# Designing a minibinder against holo-[acyl-carrier-protein] synthase

The methionine that opens the target sequence begins a strand running through the binding site on Bacillus holo-[acyl-carrier-protein] synthase. The starting design, an 86-residue minibinder, pairs its second strand with this one and rests helices on the neighbouring surface. All structures and binding effects described here are computed predictions, not measurements.

Target: MGIDIQSINEIESSIEKHGLKFLNKIFTSEEIAYCSNKHKPSQHFAARFSAKEAFLKALGTGIGSGFCLKDVVVLNKDSGEPYLTYCNQVNRVVIEKKLKAFVSLSHSLEYSIAQVILEHDLT

Starting binder: SRRRRKRLLEQLLELFGRLSPGRLRRFARRASRRPGYFVEFRERDDGSFSVTVFLQYVARSRAGARRLQIRFLLIMIRIARRILSQ

Modelled complex:
């Protein structure tokens, strides 16, 4: 289980300096489209970044050079509730370890926060 | 509940907005003293930061997961409040 708290200015500065090159490294096109359509896109990008960080730390991949933030994908249900899905090596680990995750997101003017918890998927 | 967890997240964000850079470092240090807690903290000269507090635990049930989420948030809030009271 993990919690990540992030200054929004850090993400905003990276977007200003590098634009889509930075965004495409961290986020899928679906995530970029969702966040870019929001009133304050940087807050939503920062919250997703926090969720990806919290998840990978909770998974225990501190030495995992093969894991990318882009392979942890933050999507929204029709209700607006966030959930996680996975690609590539991250997806393989989630399946092998029989994991499911729950995520909670929020932000202020200055900070984003995400909490991720892992549960055994014993179905 | 999901609503309670979100309110606790927002409370923690509010407390963090009141912490100076030196106090944020103290928050990270205090959190890292708890058994099984890991902390990664990064602070930039412009006052921007990131802090991740985590434990490598997989819940056995949804009810257990929800209880752990709330307990974890309450611990983080308590540490932040104690620092602000100094």
């Amino acid at each position: 289980m993990g919690i990540d708290i992030q200054s929004i200015n850090e993400i905003e500065s990276s977007i200003e300096k590098h634009g889509l090159k930075f965004l495409n490294k961290i986020f899928t096109s679906e995530e970029i489209a969702y966040c870019s359509n929001k009133h304050k896109p940087s807050q939503h990008f920062a919250a997703r970044f926090s969720a990806k960080e919290a998840f990978l730390k909770a998974l225990g991949t501190g030495i995992g050079s093969g894991f990318c933030l882009k392979d942890v994908v933050v999507l929204n249900k029709d209700s607006g509730e966030p959930y996680l899905t996975y690609c590539n090596q991250v997806n393989r680990v989630v399946i092998e370890k029989k994991l499911k995750a729950f995520v909670s997101l929020s932000h202020s003017l200055e900070y984003s926060i995400a909490q991720v918890i892992l549960e055994h998927d014993l179905t | 509940s999901r609503r309670r967890r979100k309110r606790l997240l927002e409370q923690l964000l509010e407390l963090f907005g009141r912490l100076s850079p030196g106090r944020l470092r103290r928050f990270a240090r205090r959190a890292s003293r708890r058994p099984g807690y890991f902390v990664e903290f990064r602070e930039r000269d412009d006052g921007s930061f990131s802090v991740t507090v985590f434990l490598q635990y997989v819940a056995r049930s949804r009810a257990g997961a929800r209880r752990l989420q709330i307990r974890f948030l309450l611990i983080m809030i308590r540490i932040a409040r104690r620092i602000l009271s100094q």

Each variant carries substitutions in the binder and is compared with the current lead, the best design so far.

## The paired strand and its surroundings

F54→Y leaves the modelled interface essentially unchanged. Either ring on the binder's second strand lies against target K57, and the added hydroxyl finds no partner on the target. The starting design remains the lead.

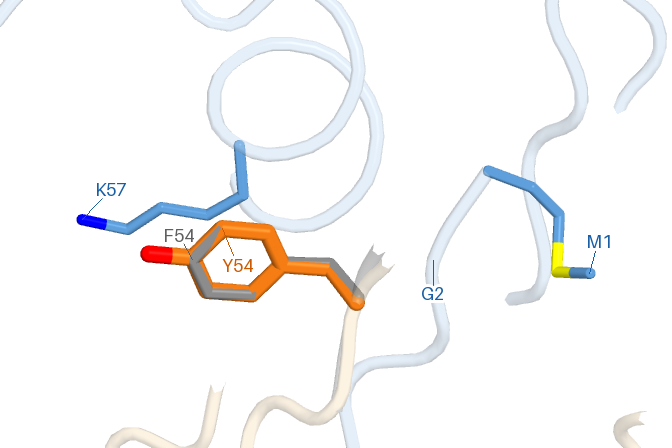
F54→Y near target M1, G2 and K57, with the old side chain gray, the new one orange and target residues blue. The close-ups each come from a single predicted structure, whose polar contacts are dashed; the discussion ignores those that don't recur across predictions.

With K6→F, E40→R and L68→I together, the modelled interface deteriorates sharply, and no reliable binding pose emerges. In the lead, binder K6 only grazes the target, L68 rests on target M1 and I117, and E40 forms a salt bridge with target K57. Arginine could turn that attraction into repulsion, but its share of the damage is not isolated.

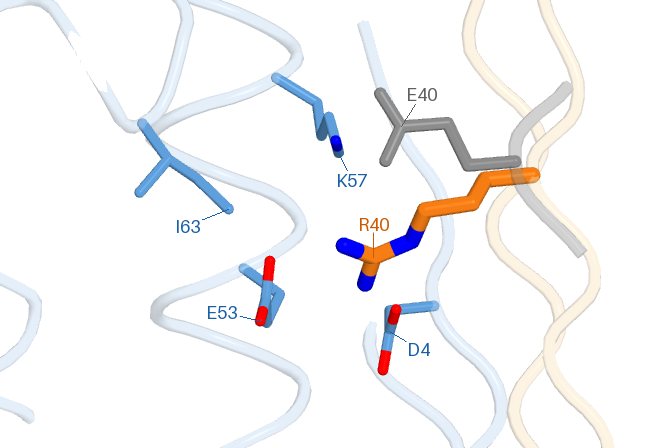
E40→R with target D4, E53, K57 and I63.

A59→T causes a large deterioration of the modelled interface. The backbone of this loop alanine hydrogen-bonds to the backbones of target L118 and H120. Threonine keeps no stable contact, and neighbouring loop contacts also disappear, suggesting that a branched side chain does not fit.

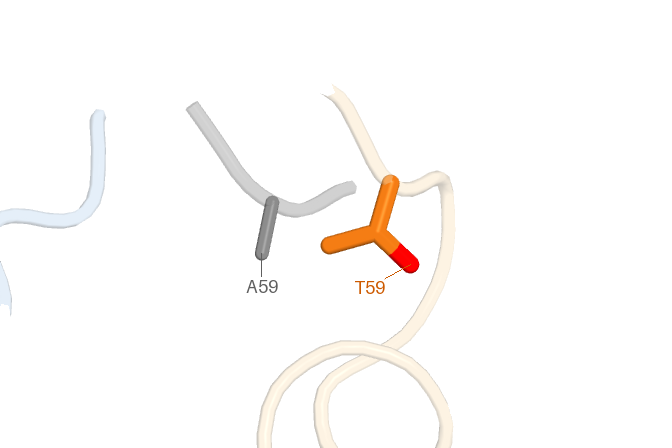
A59→T, with the old binder laid onto the new pose and no target residue close enough to draw.

Under V51→W, the modelled interface deteriorates badly. Tryptophan retains valine's backbone pairing and packing with target I5, while binder F49 loses a hydrogen bond to target S7 and binder L68 leaves target I117. The bulky ring may disturb its surroundings, though these small shifts hardly explain so large a loss.

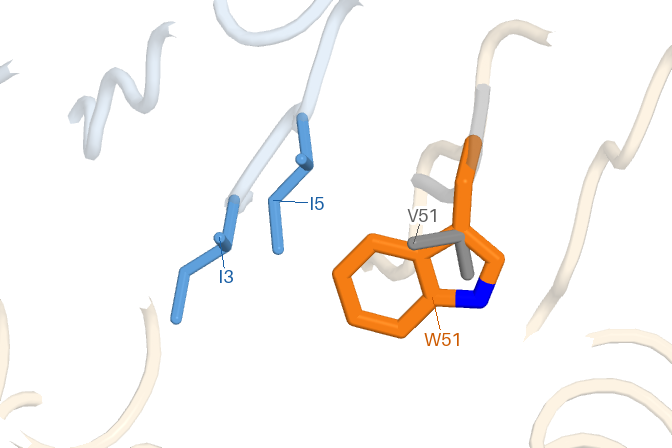
V51→W beside target I3 and I5.

## The loop and first helix

A59→H makes the modelled interface deteriorate steeply. The backbone bonds to target L118 and H120 vanish, and histidine merely brushes target E119. Since threonine also breaks these bonds, the loop probably needs a small residue to approach closely.

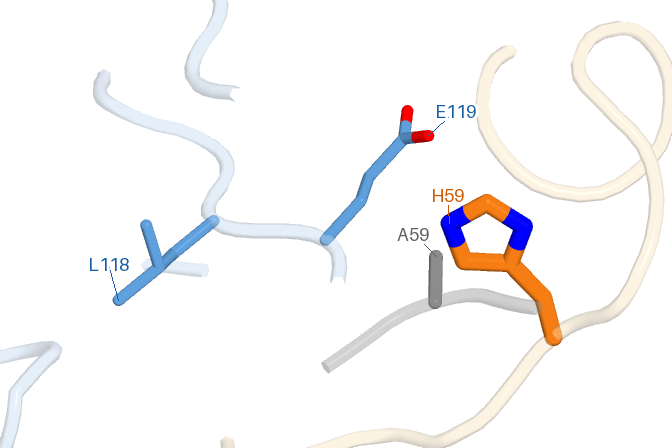
A59→H near target L118 and E119.

The modelled interface deteriorates severely with L13→A, leaving no dependable pose. From the first helix, leucine reaches target S106, H107, Y111, S112 and I113. A methyl group cannot span that patch, so the leucine likely serves as an anchor.

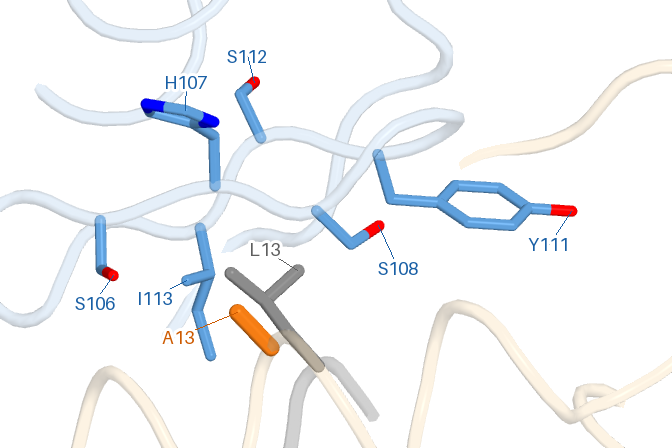
L13→A with target S106, H107, S108, Y111, S112 and I113.

V58→I makes no appreciable difference to the modelled interface. Both branched, nonpolar side chains sit against target L99, L118, E119 and H120, so the extra carbon reaches no new partner. The lead is still the starting design.

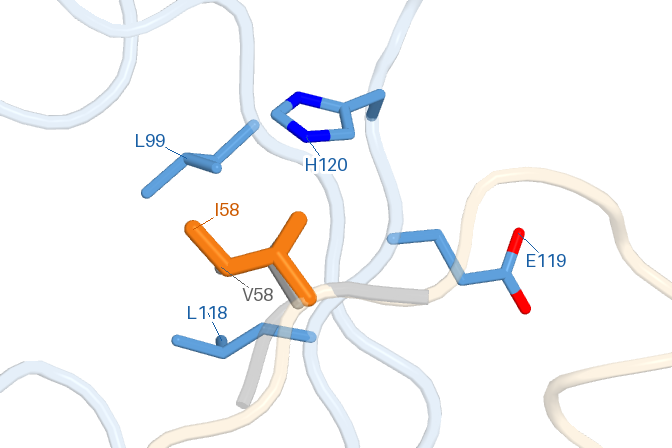
V58→I against target L99, L118, E119 and H120.

## The strands and flanking helices

With R44→Y, the modelled interface improves. Arginine on the first strand only packs against target E10, whereas tyrosine also covers target S7 and hydrogen-bonds to target Q6. Nearby, binder S48 gains a hydrogen bond to target S7 as binder F49 loses one. A ring with a polar tip appears to suit this polar patch, and the variant becomes the current lead.

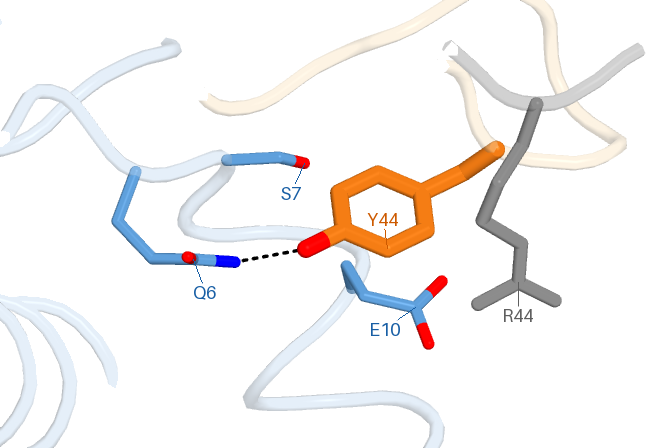
R44→Y beside target Q6, S7 and E10.

Combining V51→I, V58→I and Q69→M improves the modelled interface. The partners stay the same: target I5 for position 51, the patch around target L118 for position 58, and target Q115 and I117 for position 69 in the third helix. Fuller nonpolar packing is a plausible cause. V58→I alone was neutral earlier, but no substitution can be singled out, and all three are carried forward.

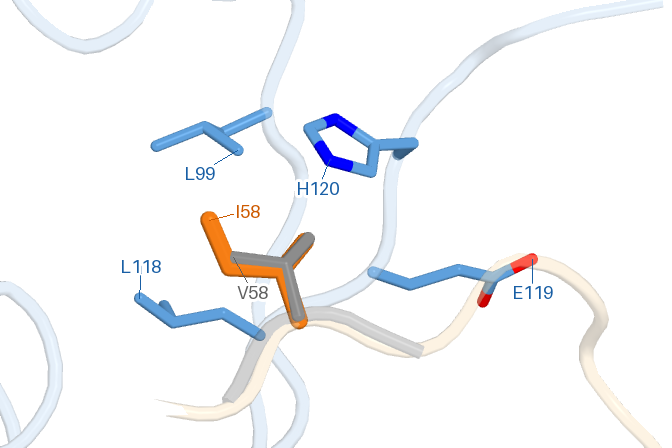
V58→I, one of the combined substitutions, with target L99, L118, E119 and H120.

The modelled interface holds steady under F72→A. Phenylalanine in the third helix touches target M1 and I3, while alanine reaches only M1. New packing elsewhere, including binder L55 on target M1, may compensate. The lead keeps phenylalanine.

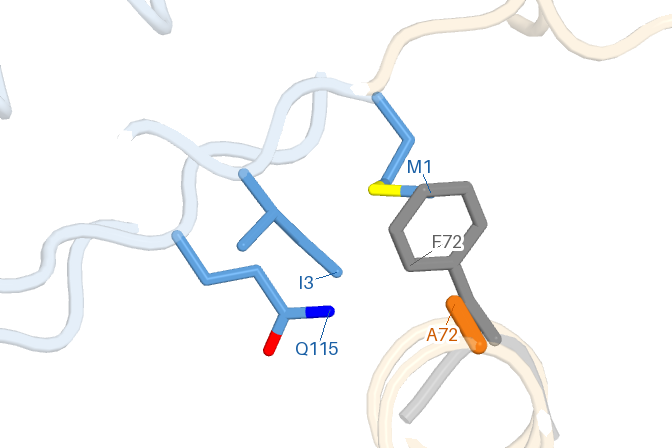
F72→A near target M1, I3 and Q115.

L9→K leads the modelled interface to deteriorate. Leucine in the first helix lies on target S104, L105 and I113. Lysine hydrogen-bonds to S104 and reaches S106 but leaves L105, and binder L12 shifts from target I113 to I5. The new bond probably cannot repay the cost of placing a charge on this partly nonpolar surface.

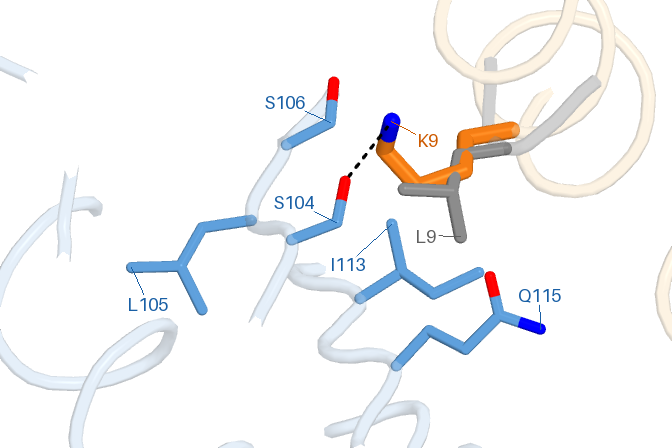
L9→K with target S104, L105, S106, I113 and Q115.

## The strand pairing and adjoining loop

Y57→P brings a marked deterioration of the modelled interface. Both loop residues touch the target only lightly, so contacts do not explain it. Proline restricts the backbone and lacks an amide hydrogen, which may disfavor the loop's bound shape.

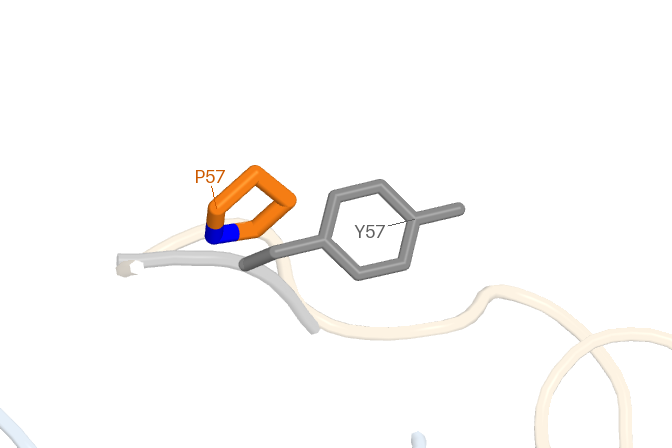
Y57→P, with no target residue close enough to draw.

The modelled interface improves with S50→N. Serine on the paired strand simply lies against target Q6. Asparagine hydrogen-bonds to target D4, Q6 and the backbone of I5, probably because its longer amide can both donate and accept. This variant becomes the current lead.

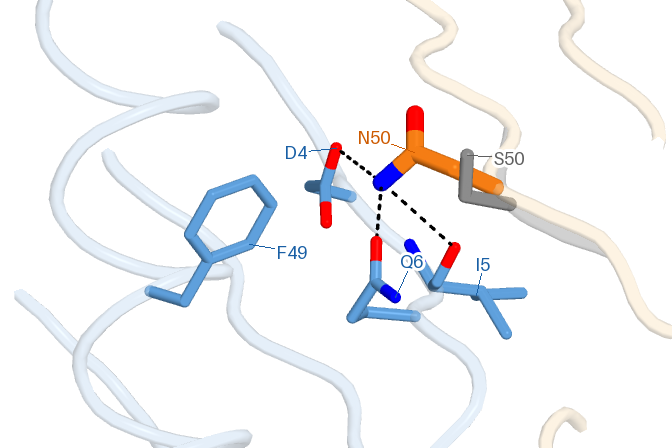
S50→N with target D4, I5, Q6 and F49.

When L55→I, Q56→A and S61→K are combined, the modelled interface deteriorates. Position 55 keeps its backbone pairing with target M1, and lysine packs against target E119, which serine only skims. Alanine, however, gives up glutamine's hydrogen bond to the target K57 backbone, and binder Y44 loses hold of target Q6. The cause cannot be assigned to one substitution.

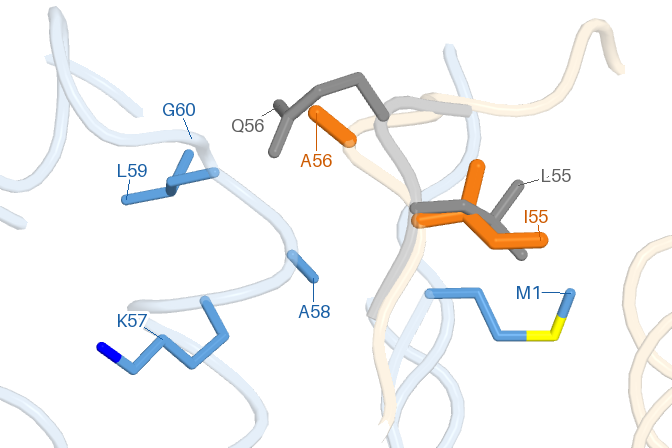
Q56→A and L55→I near target M1, K57, A58, L59 and G60.

## The third helix and outer contacts

The trio R62→I, L68→V and L73→F makes the modelled interface deteriorate greatly. Isoleucine removes a positive charge near target K100 but loses arginine's packing on target F102. Valine withdraws from target I117 and scarcely reaches M1, while phenylalanine adds target I3 to the existing Q115 contact. Binder Y44 and N50 also lose hydrogen bonds. The shorter side chains may seat this helix poorly, though their effects are not separated.

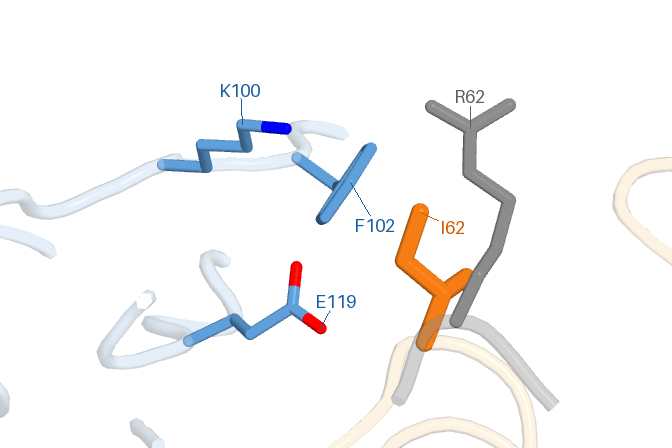
R62→I with target K100, F102 and E119.

Q56→R leaves the modelled interface about level. The loop trades its hydrogen bond to the target K57 backbone for packing on target G60, so that bond seems dispensable. The lead keeps glutamine.

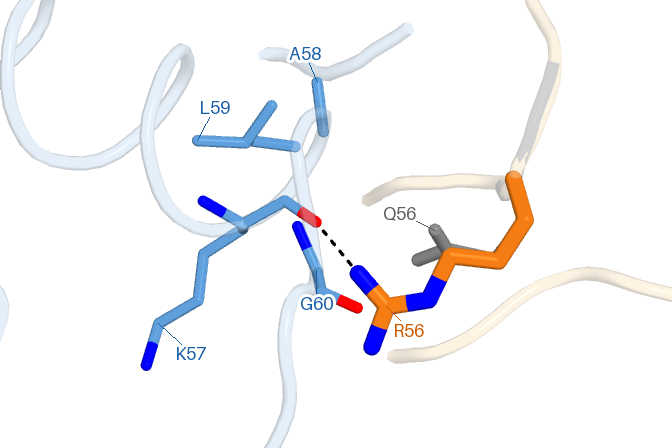
Q56→R beside target K57, A58, L59 and G60.

The modelled interface is little altered by F49→Y. Tyrosine preserves the backbone pairing with target S7 and the packing on target Y111, but loses contact with target I5. Either ring seems acceptable at this end of the strand, and phenylalanine stays.

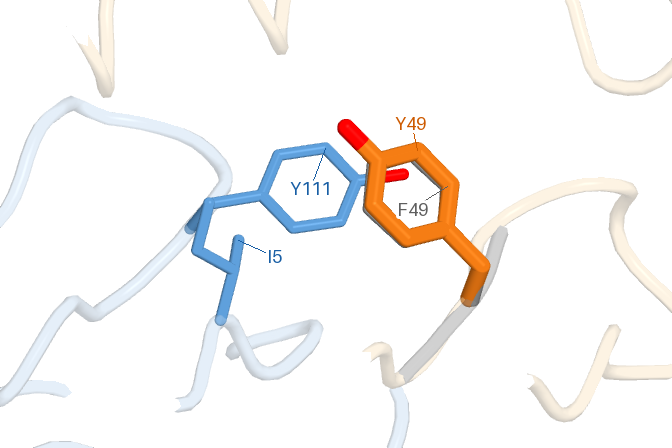
F49→Y with target I5 and Y111.

With L12→H, Y57→F and I58→L, the modelled interface deteriorates drastically and no trustworthy pose remains. In the lead, binder L12 rests on target I113, Y57 on target I117, and I58 on the patch around target L118. Polar histidine may disrupt the helix's packing, or leucine may fit the loop poorly, but the individual effects are unknown.

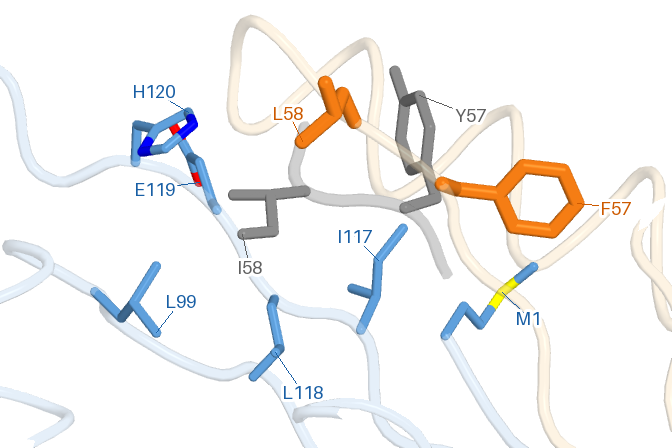
I58→L and Y57→F, laid onto the earlier design's pose, with target M1, L99, I117, L118, E119 and H120.

Y44→R, I51→L and L55→M together leave the modelled interface roughly where it is. Arginine gives up target Q6 and S7 but forms a salt bridge with target E10, as does binder R42. Leucine loses packing on target I5, methionine gains packing on target M1, and both keep their backbone pairing. These exchanges may offset one another, and the lead stands.

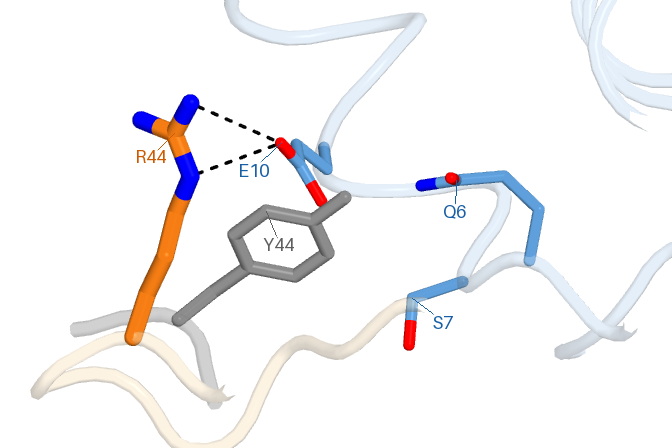
Y44→R with target Q6, S7 and E10.

## The whole interface

The best design carries R44→Y, S50→N, V51→I, V58→I and Q69→M. Its modelled interface is confidently predicted and greatly improved over the start.

Final binder: SRRRRKRLLEQLLELFGRLSPGRLRRFARRASRRPGYFVEFREYDDGSFNITVFLQYIARSRAGARRLMIRFLLIMIRIARRILSQ

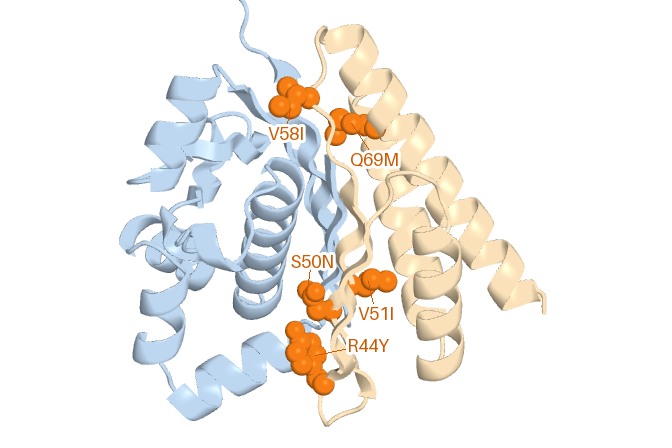
The final complex, with the target pale blue, the binder pale orange and side chains that differ from the start as orange spheres.

The predictions favor a binder whose positions 49, 51, 53 and 55 pair backbones with target S7, I5, I3 and M1. Along that strand, they favor an aromatic ring at 49, asparagine at 50 and a medium aliphatic side chain at 51. Tyrosine at 44 complements target Q6, S7 and E10, although arginine is tolerated alongside other substitutions.

Around the strand, the models favor leucines at binder 9 and 13 over target I113, valine or isoleucine at 58, and alanine at 59 to allow backbone bonding with target L118 and H120. Binder E40, L12, R62, L68 and M69 are reasonable to retain, though they were tested only in combinations. Positions 54, 56 and 72 show some latitude. The predictions argue against lysine at 9, alanine at 13, tryptophan at 51, proline at 57, and added bulk at 59.